RlpA is a probable endolytic peptidoglycan transglycosylase from a Marinimicrobia bacterium. The site our antibody Fv addresses is mostly loops, mixing aromatic and charged side chains. Every structure and binding outcome here is a computed prediction, with no assay behind it.

Target sequence: MVYKGISSYYGPKFHGKLTANGEIFDMYGVTAAHKEFPFNTVTRVTNENNGKSLIIRINDRGPYVGDRILDCSFGAAKKLGFVSEGTAPVKIEILEWGDGEYMHHD

Starting design: VH: EVQLVESGGGLVQPGGSLRLSCAASGFTISDYSMNWVRQAPGKGLEWVSYIFAKSGTTYYADSVKGRFTISRDNAKNSLYLQMNSLRAEDTAVYYCARNPFDLSTMTMDWDGGYWGQGTLVTVSS VL: DIVMTQSPLSLPVTPGEPASISCRSSQSLLNLSGDNVLDWYLQKPGQSPQLLIYLASNRASGVPDRFSGSGSGTDFTLKISRVEAEDVGVYYCMQFLRGYTFGQGTRLEIK

Structure prediction before any mutation:
């Protein structure tokens, strides 16, 4: 499965906040939000402007406003080389659909 | 035109089983996540189960977990809910509902969250 | 699990008067992308539920502008500026940030 669209990334103010699956967001980690992909889906994301690729795990929901298909961590955007642009056209390749598990801390 | 038609409801004894069906037309069911939502007579809406469009990833409400199983048959363009160990509190109209996100286009169609008209399940001695 | 609490549960209204319905979530519904992940549904008598407001404040296609949604985080409000007879039904908020949870419903009736 391969999907294409625009990715953005989260601002640093969200470091330490909970993601939709209940993880503590690490802005230096390699994670992203998607509107519908099951939590823990493993993707290969390629920045189509520069050809850089990164394996990214889905742990959050959104972005719902606008036409973006992905909103990734700052760390992922840095490794993909689009921090200064703010957005990039990306190709998303599904390596493994996630189990949908929530992160529970009892 | 998008349509969802539920069937398979009826009267069943406690501890019995039923299988609900939802026939989809006007769209390809494997492009959308699908839900079952129920409504007890005179009561509010309660989400029951979800199945992801492209995989076997499912979710269940705690009240039905272990007793109900959501599934789909892409060849028949149909969604199912297998209900086992039925209880009186499972009495409800069961709706089939399409999630508004289209995985084939990667777009959210907020007007595309269609619901069927429901099928009544009555669990009574 | 995220619990959704609506008030009031019953809302009799004189036609032409405003109405207001509150929805509170047990957890913030503001995702890290900045969306409030909450919808409002209307179930008219004898009908299936229909989407009214998405992402807290956006009207679905064909919904009259007398309906408005507001709020952020944990507190959300649906307002009808002038209630009409066709607005009778049960209003539900629903979160979809983590699973799906409906509020209890608010039954709007004409006095």
């Amino acid at each position: 499965m391969v999907y294409k669209g625009i990715s953005s990334y989260y601002g640093p103010k969200f470091h330490g906040k909970l993601t939709a699956n209940g993880e503590i967001f690490d802005m230096y980690g390699v994670t992203a939000a998607h509107k519908e992909f099951p939590f823990n889906t493993v993707t290969r994301v390629t920045n189509e402007n520069n050809g850089k690729s990164l394996i990214i795990r889905i742990n959050d929901r959104g972005p719902y406003v606008g036409d973006r298909i992905l909103d990734c961590s700052f760390g992922a955007a840095k490794k993909l080389g689009f921090v200064s642009e703010g957005t990039a056209p990306v190709k998303i390749e599904i390596l493994e659909w996630g189990d949908g598990e929530y992160m529970h801390h009892d | 035109e998008v349509q969802l038609v539920e069937s398979g409801g009826g009267l069943v004894q406690p501890g019995g089983s039923l299988r609900l069906s939802c026939a989809a037309s006007g769209f390809t069911i494997s492009d959308y996540s699908m839900n079952w939502v129920r409504q007890a007579p005179g009561k509010g809406l309660e989400w029951v189960s979800y199945i992801f469009a492209k995989s076997g990833t499912t979710y269940y409400a705690d009240s039905v977990k272990g007793r109900f199983t959501i599934s789909r048959d892409n060849a028949k363009n149909s969604l199912y809910l297998q209900m086992n160990s039925l209880r009186a509190e499972d009495t409800a109209v069961y709706y089939c509902a399409r999630n508004p996100f289209d995985l084939s286009t990667m777009t959210m169609d907020w007007d595309g969250g269609y619901w069927g008209q429901g099928t009544l399940v009555t669990v009574s001695s | 699990d995220i619990v959704m609490t609506q008030s009031p549960l019953s809302l009799p209204v004189t036609p032409g008067e405003p109405a207001s319905i509150s929805c509170r979530s047990s957890q913030s519904l503001l995702n890290l992308s900045g969306d409030n992940v909450l919808d409002w549904y209307l179930q008219k008598p004898g009908q299936s539920p229909q989407l009214l407001i998405y992402l807290a404040s956006n009207r679905a296609s064909g919904v009259p502008d007398r309906f408005s949604g507001s709020g952020s985080g944990t507190d959300f409000t649906l307002k009808i500026s002038r209630v009409e007879a066709e607005d009778v039904g049960v209003y539900y908020c629903m979160q979809f940030l983590r699973g799906y949870t409906f509020g209890q419903g608010t039954r709007l009736e004409i006095k």

The heavy chain covers the target's Glu36, Phe37 and Pro38, and both chains surround its Tyr64. Numbering is sequential along each chain. Antibody residues are marked heavy or light, and unmarked residues are the target's. Each round edits the working design, the best so far.

## Round 1: Two aromatics and an arginine

Heavy Tyr50 hydrogen-bonds to Glu36, heavy Phe52 touches Glu36, Phe37, Pro38 and Trp97, and light Arg98 meets Tyr102. Would changing heavy tyrosine 50 to phenylalanine, heavy phenylalanine 52 to leucine and light arginine 98 to glutamine hurt binding?

Yes, it's predicted to hurt. The glutamine bonds to Ala20's backbone, but the Glu36 bond goes and leucine misses Phe37 and Pro38, probably outweighing that gain.

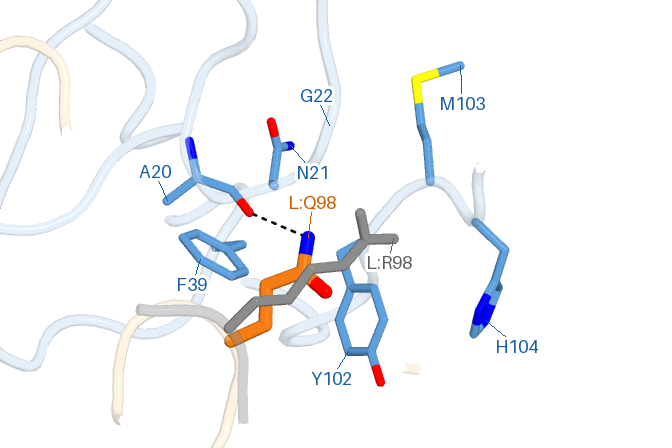
Light arginine 98 (gray) to glutamine (orange), with target Ala20 and Tyr102 in blue. These views use one predicted model apiece and draw its polar contacts as dashes; only those that persist from model to model count as bonds in the text.

## Round 2: A ring at heavy 106

Heavy Met106 lies against Tyr3, His34 and Phe37. Is binding up, down or flat after changing heavy methionine 106 to phenylalanine?

Down, in the prediction. The ring keeps only Tyr3, perhaps because it cannot bend to fit as methionine does.

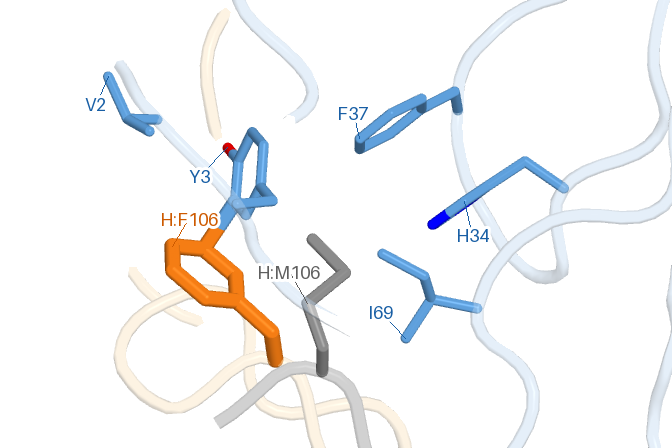
Heavy methionine 106 to phenylalanine, near Tyr3, His34 and Phe37.

## Round 3: Both phenylalanines and a charge

Heavy Phe52 and heavy Phe101 flank Glu36, while light Arg98 touches Tyr102. Is changing heavy phenylalanine 52 to serine, heavy phenylalanine 101 to isoleucine and light arginine 98 to glutamate enhancing, neutral or detrimental?

Strongly detrimental, as modelled. No reliable pose emerges, so blaming lost aromatic packing is only a guess.

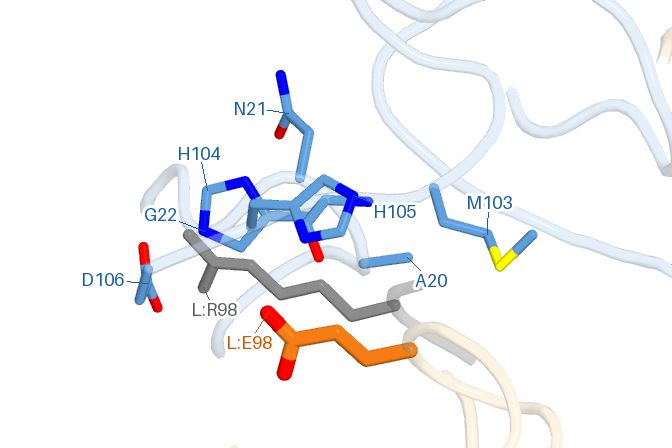
Light arginine 98 to glutamate, near Ala20 and Asn21.

## Round 4: Two polar replacements

Heavy Thr57 touches Pro38 and bonds to Gly98's backbone, and light Phe96 rests on Tyr64. Would changing heavy threonine 57 to glutamine and light phenylalanine 96 to glutamate hurt?

Yes, binding is expected to weaken. Glutamine keeps the bond but loses Pro38, and glutamate only grazes Tyr64, whose ring probably prefers a nonpolar neighbour.

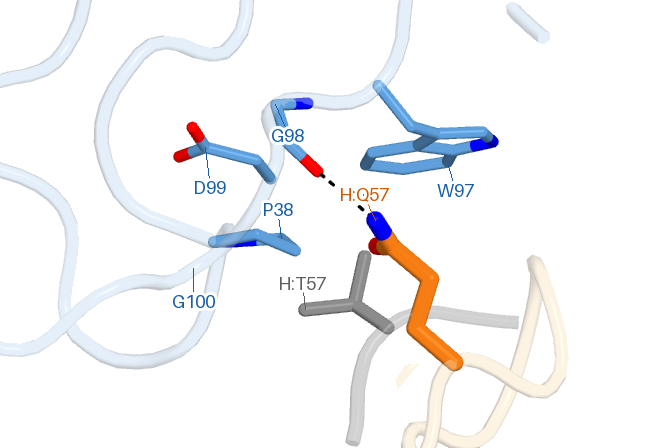
Heavy threonine 57 to glutamine, near Pro38 and Gly98.

## Round 5: An amide at heavy 106

The working design is still the original, with heavy Met106 on Tyr3, His34 and Phe37. Up, down or flat after changing heavy methionine 106 to glutamine?

Predicted binding goes up, and the edit is kept. Glutamine touches Tyr3 and Ile69 and hydrogen-bonds to His34. A flexible chain with a polar tip seems to suit this partly polar patch.

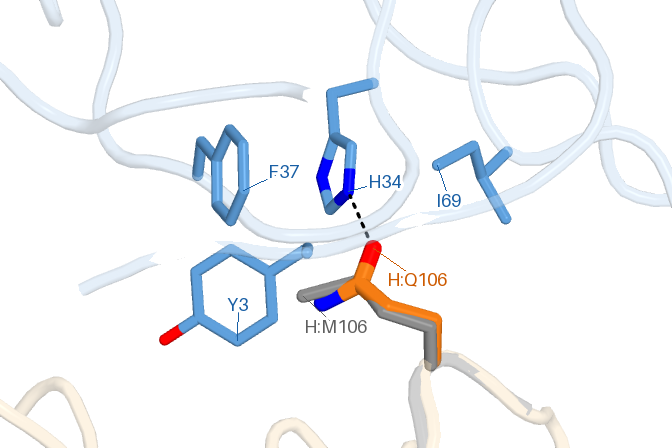
Heavy methionine 106 to glutamine, near Tyr3, His34 and Ile69.

## Round 6: Hydroxyl to methyl

Heavy Thr57 contacts Pro38 and Gly98. How would you classify heavy threonine 57 to valine: enhancing, neutral or detrimental?

Neutral, by prediction, so threonine stays. The similarly shaped valine holds Pro38 without the Gly98 bond, suggesting that bond is dispensable.

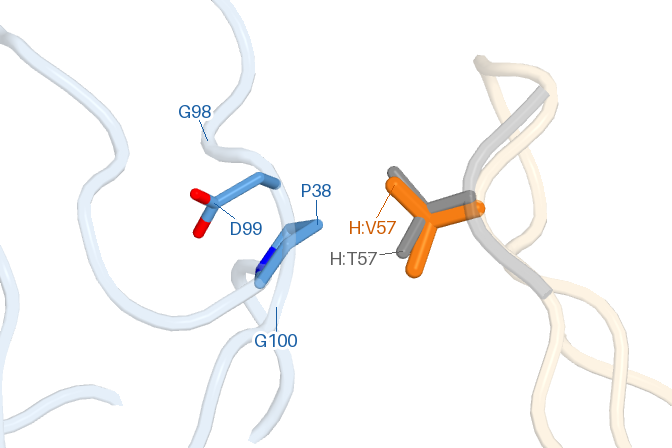
Heavy threonine 57 to valine, near Pro38 and Gly98.

## Round 7: Rearranging polarity

Heavy Tyr50 now only brushes Glu36, heavy Phe52 covers Glu36 through Pro38, and heavy Gln106 bonds to His34. Would changing heavy tyrosine 50 to asparagine, heavy phenylalanine 52 to glutamate and heavy glutamine 106 to leucine hurt?

Yes, it's predicted to hurt badly. The complex has no dependable arrangement to inspect, though repulsion between the new glutamate and Glu36 is plausible.

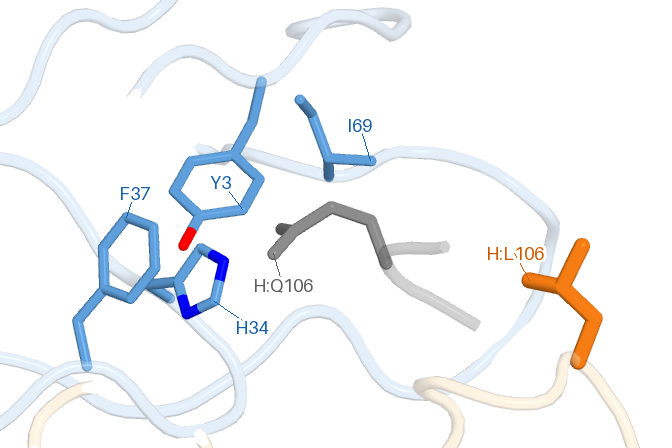
Heavy glutamine 106 to leucine, laid onto the earlier pose near Tyr3 and His34.

## Round 8: Histidine at light 98

Light Arg98 bonds to Ala20's backbone and touches Tyr102. Up, down or flat after changing light arginine 98 to histidine?

Flat, as computed, so arginine remains. Histidine keeps the bond and trades Tyr102 for packing against Ala20, apparently an even exchange.

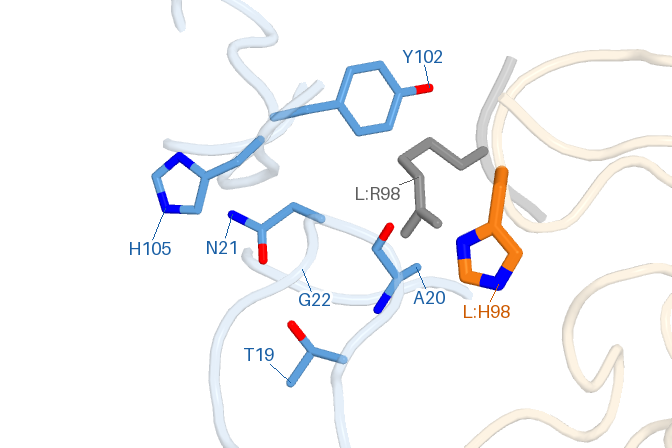
Light arginine 98 to histidine, near Ala20 and Tyr102.

## Round 9: Around Glu36

Heavy Ser33 hydrogen-bonds to Glu36, which heavy Tyr50 hardly reaches. Is changing heavy serine 33 to arginine and heavy tyrosine 50 to alanine enhancing, neutral or detrimental?

Enhancing, the prediction says, and both edits carry forward. Arginine forms a salt bridge with Glu36 despite the nearby positive Arg61, and heavy Ala53's backbone also bonds to Glu36. Heavy Ala50 makes no lasting contact but may leave room for the arginine. Neither edit is tested alone.

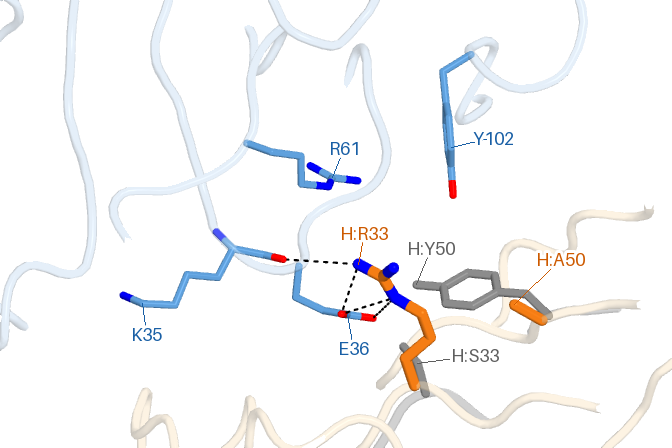
Heavy serine 33 to arginine and tyrosine 50 to alanine, near Glu36 and Arg61.

## Round 10: Across three loops

Heavy Leu103 touches Tyr3, Glu36 and Phe37, light Asp35 holds Tyr64, and light Arg98 meets Ala20 and Tyr102. Would changing heavy leucine 103 to alanine, light aspartate 35 to glutamate and light arginine 98 to isoleucine hurt?

Yes, modelled binding weakens. Glutamate adds Pro63 and Val65, but isoleucine drops the Ala20 bond and alanine merely skims Tyr3. The lost leucine packing is a likely cost.

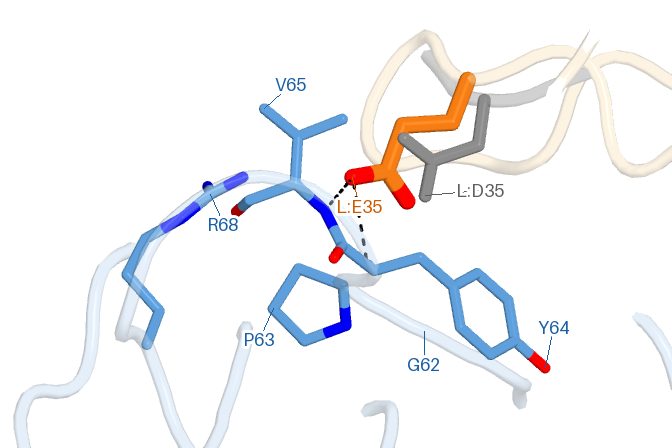
Light aspartate 35 to glutamate, near Pro63, Tyr64 and Val65.

## Round 11: Proline at light 35

Light Asp35 leans on Tyr64 and bonds to its backbone. Up, down or flat after changing light aspartate 35 to proline?

Flat is the prediction, and aspartate stays. Proline rests on Val65 instead, which, with new contacts from light Leu32, may offset the loss.

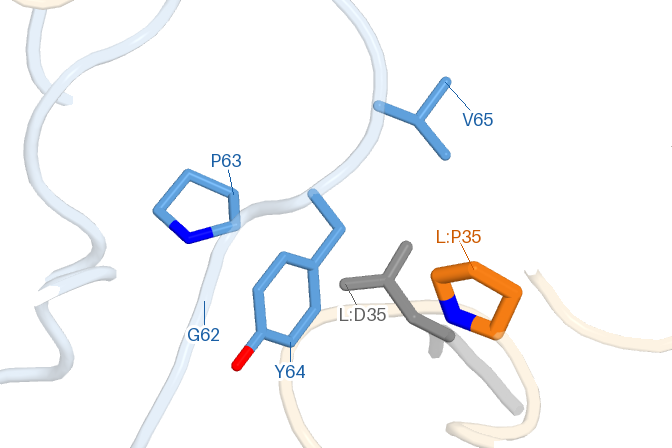
Light aspartate 35 to proline, near Tyr64 and Val65.

## Round 12: Changing sizes

Heavy Ala53 contacts Glu36, light Leu32 sits among Tyr10, Phe14, Thr19 and Phe25, and light Arg98 meets Ala20 and Tyr102. Is changing heavy alanine 53 to asparagine, light leucine 32 to valine and light arginine 98 to histidine enhancing, neutral or detrimental?

Highly detrimental to predicted affinity. Asparagine leaves Glu36, and valine gains Asp60 but loses Thr19 and Phe25. Histidine alone is neutral in round 8, so suspicion falls on the other two.

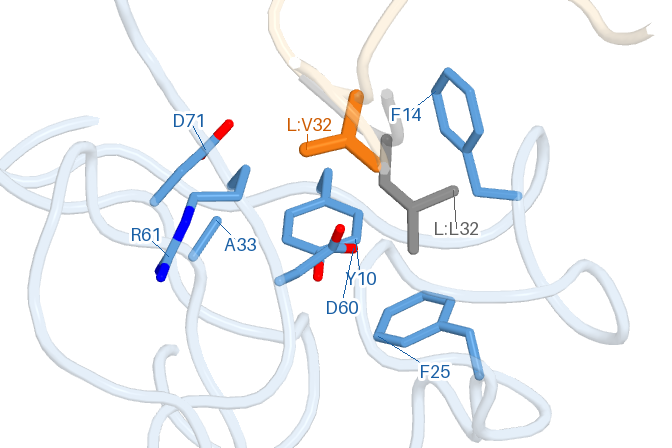
Light leucine 32 to valine, near Tyr10, Phe14 and Phe25.

## Round 13: One tyrosine out, another in

Heavy Tyr59 touches Tyr102, heavy Phe101 spans His34 through Glu36, and light Leu97 meets Ala20. Would changing heavy tyrosine 59 to isoleucine, heavy phenylalanine 101 to tyrosine and light leucine 97 to valine hurt?

No, it's actually predicted to help, and all three join the working design. Isoleucine touches Gly100, tyrosine keeps Lys35 and Glu36, and valine keeps Ala20. Heavy Gln106 moves its bond from His34 to Lys4's backbone. These contacts don't clearly explain the gain.

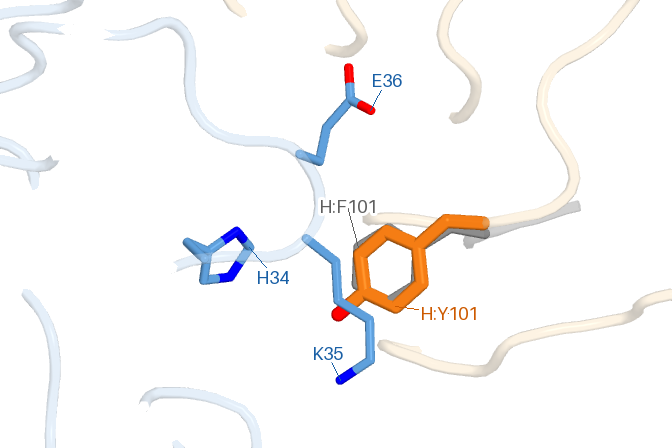
Heavy phenylalanine 101 to tyrosine, near His34, Lys35 and Glu36.

## Round 14: Revisiting light 97

Light Val97 touches Ala20. Up, down or flat after returning light valine 97 to leucine?

Computed binding is flat, so valine stays. Both reach Ala20, which suggests the previous gain comes from the heavy chain edits.

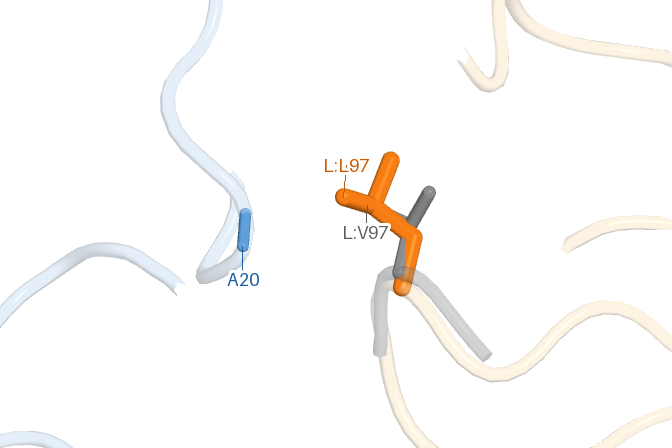
Light valine 97 to leucine, beside Ala20.

## Round 15: Either side of light 32

Light Asn31 bonds to Arg61's backbone, while light Ser33 touches Pro63 and bonds to Asp71. Is changing light asparagine 31 to tyrosine and light serine 33 to aspartate enhancing, neutral or detrimental?

Neutral, as modelled, and neither is kept. Tyrosine finds Thr19 and Ala20, and aspartate forms a salt bridge with Arg68 but sits near the negative Asp71. Gains and losses may cancel.

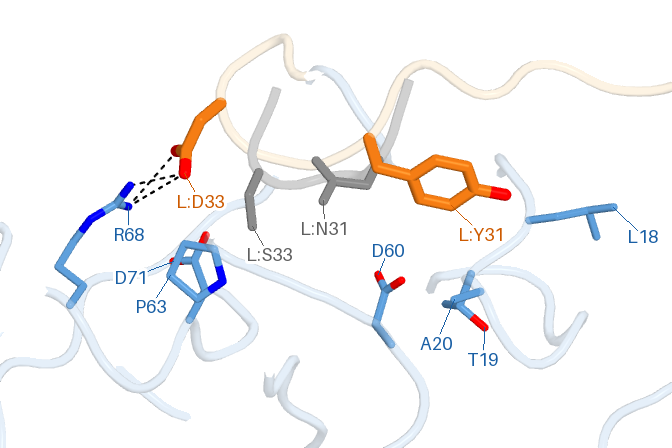
Light asparagine 31 to tyrosine and serine 33 to aspartate, near Thr19, Arg68 and Asp71.

## Round 16: Three smaller residues

Heavy Ile59 touches Gly100, heavy Tyr101 covers Lys35 and Glu36, and light Asp35 holds Tyr64. Would changing heavy isoleucine 59 to threonine, heavy tyrosine 101 to phenylalanine and light aspartate 35 to glycine hurt?

Yes, predicted binding falls sharply. Phenylalanine regains His34, but threonine and glycine scarcely reach the target, and heavy Trp110 loses Tyr64. Since proline is tolerated at light 35, glycine's flexibility may matter more than the missing bond, though the heavy edits could contribute.

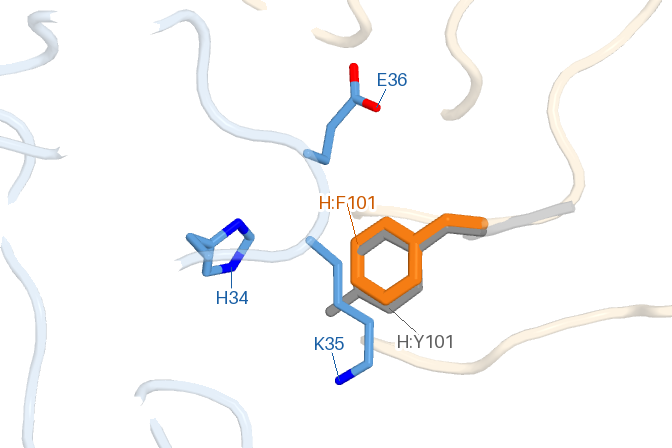
Heavy tyrosine 101 to phenylalanine, near His34, Lys35 and Glu36.

## Round 17: An isomer at heavy 59

Heavy Ile59 rests on Gly100. Up, down or flat after changing heavy isoleucine 59 to leucine?

Flat, by prediction, so isoleucine remains. Leucine also touches Gly100, so the branch position seems unimportant.

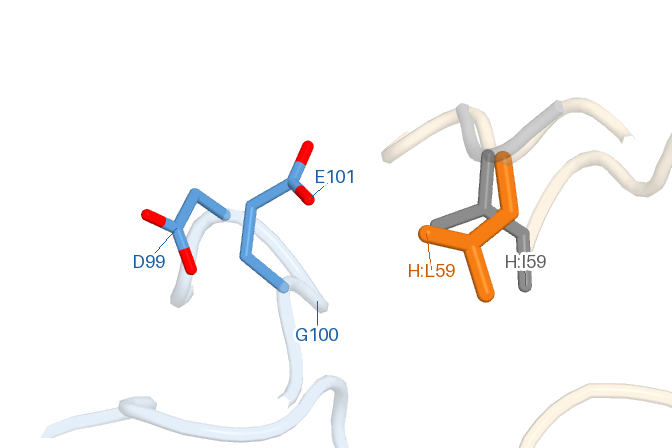
Heavy isoleucine 59 to leucine, near Asp99, Gly100 and Glu101.

## What RlpA wants

The best design comes from round 13 and is predicted to bind far better than the start, with a confidently modelled interface. It carries heavy Arg33, Ala50, Ile59, Tyr101 and Gln106, plus light Val97.

Final design: VH: EVQLVESGGGLVQPGGSLRLSCAASGFTISDYRMNWVRQAPGKGLEWVSAIFAKSGTTIYADSVKGRFTISRDNAKNSLYLQMNSLRAEDTAVYYCARNPYDLSTQTMDWDGGYWGQGTLVTVSS VL: DIVMTQSPLSLPVTPGEPASISCRSSQSLLNLSGDNVLDWYLQKPGQSPQLLIYLASNRASGVPDRFSGSGSGTDFTLKISRVEAEDVGVYYCMQFVRGYTFGQGTRLEIK

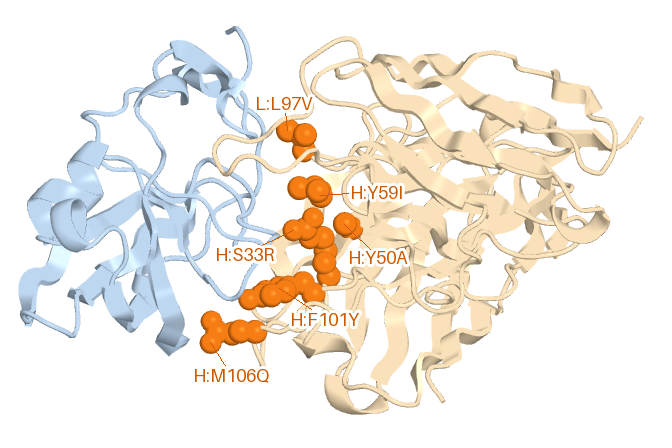
The final complex, with the target pale blue, the antibody pale orange and changed side chains as orange spheres.

The predictions favor surrounding Glu36, with arginine at heavy 33 paired with alanine at heavy 50, a small residue at heavy 53, aromatics at heavy 52 and 101, and leucine at heavy 103. They prefer flexible, polar glutamine at heavy 106 beside Tyr3, and accept isoleucine or leucine at heavy 59.

Across the site, they favor keeping light Leu32 against Tyr10, Phe14 and Phe25, and nonpolar neighbours around Tyr64, including light Phe96 and heavy Trp110. Heavy 57 and light 35, 97 and 98 each tolerate the substitution tried alone.

The clearest thing to avoid is phenylalanine at heavy 106. Predicted binding also falls whenever heavy Phe52 is replaced, heavy Leu103 or light Leu32 is shortened, light Phe96 becomes acidic or light Asp35 becomes glycine, although those warnings all come from combined edits.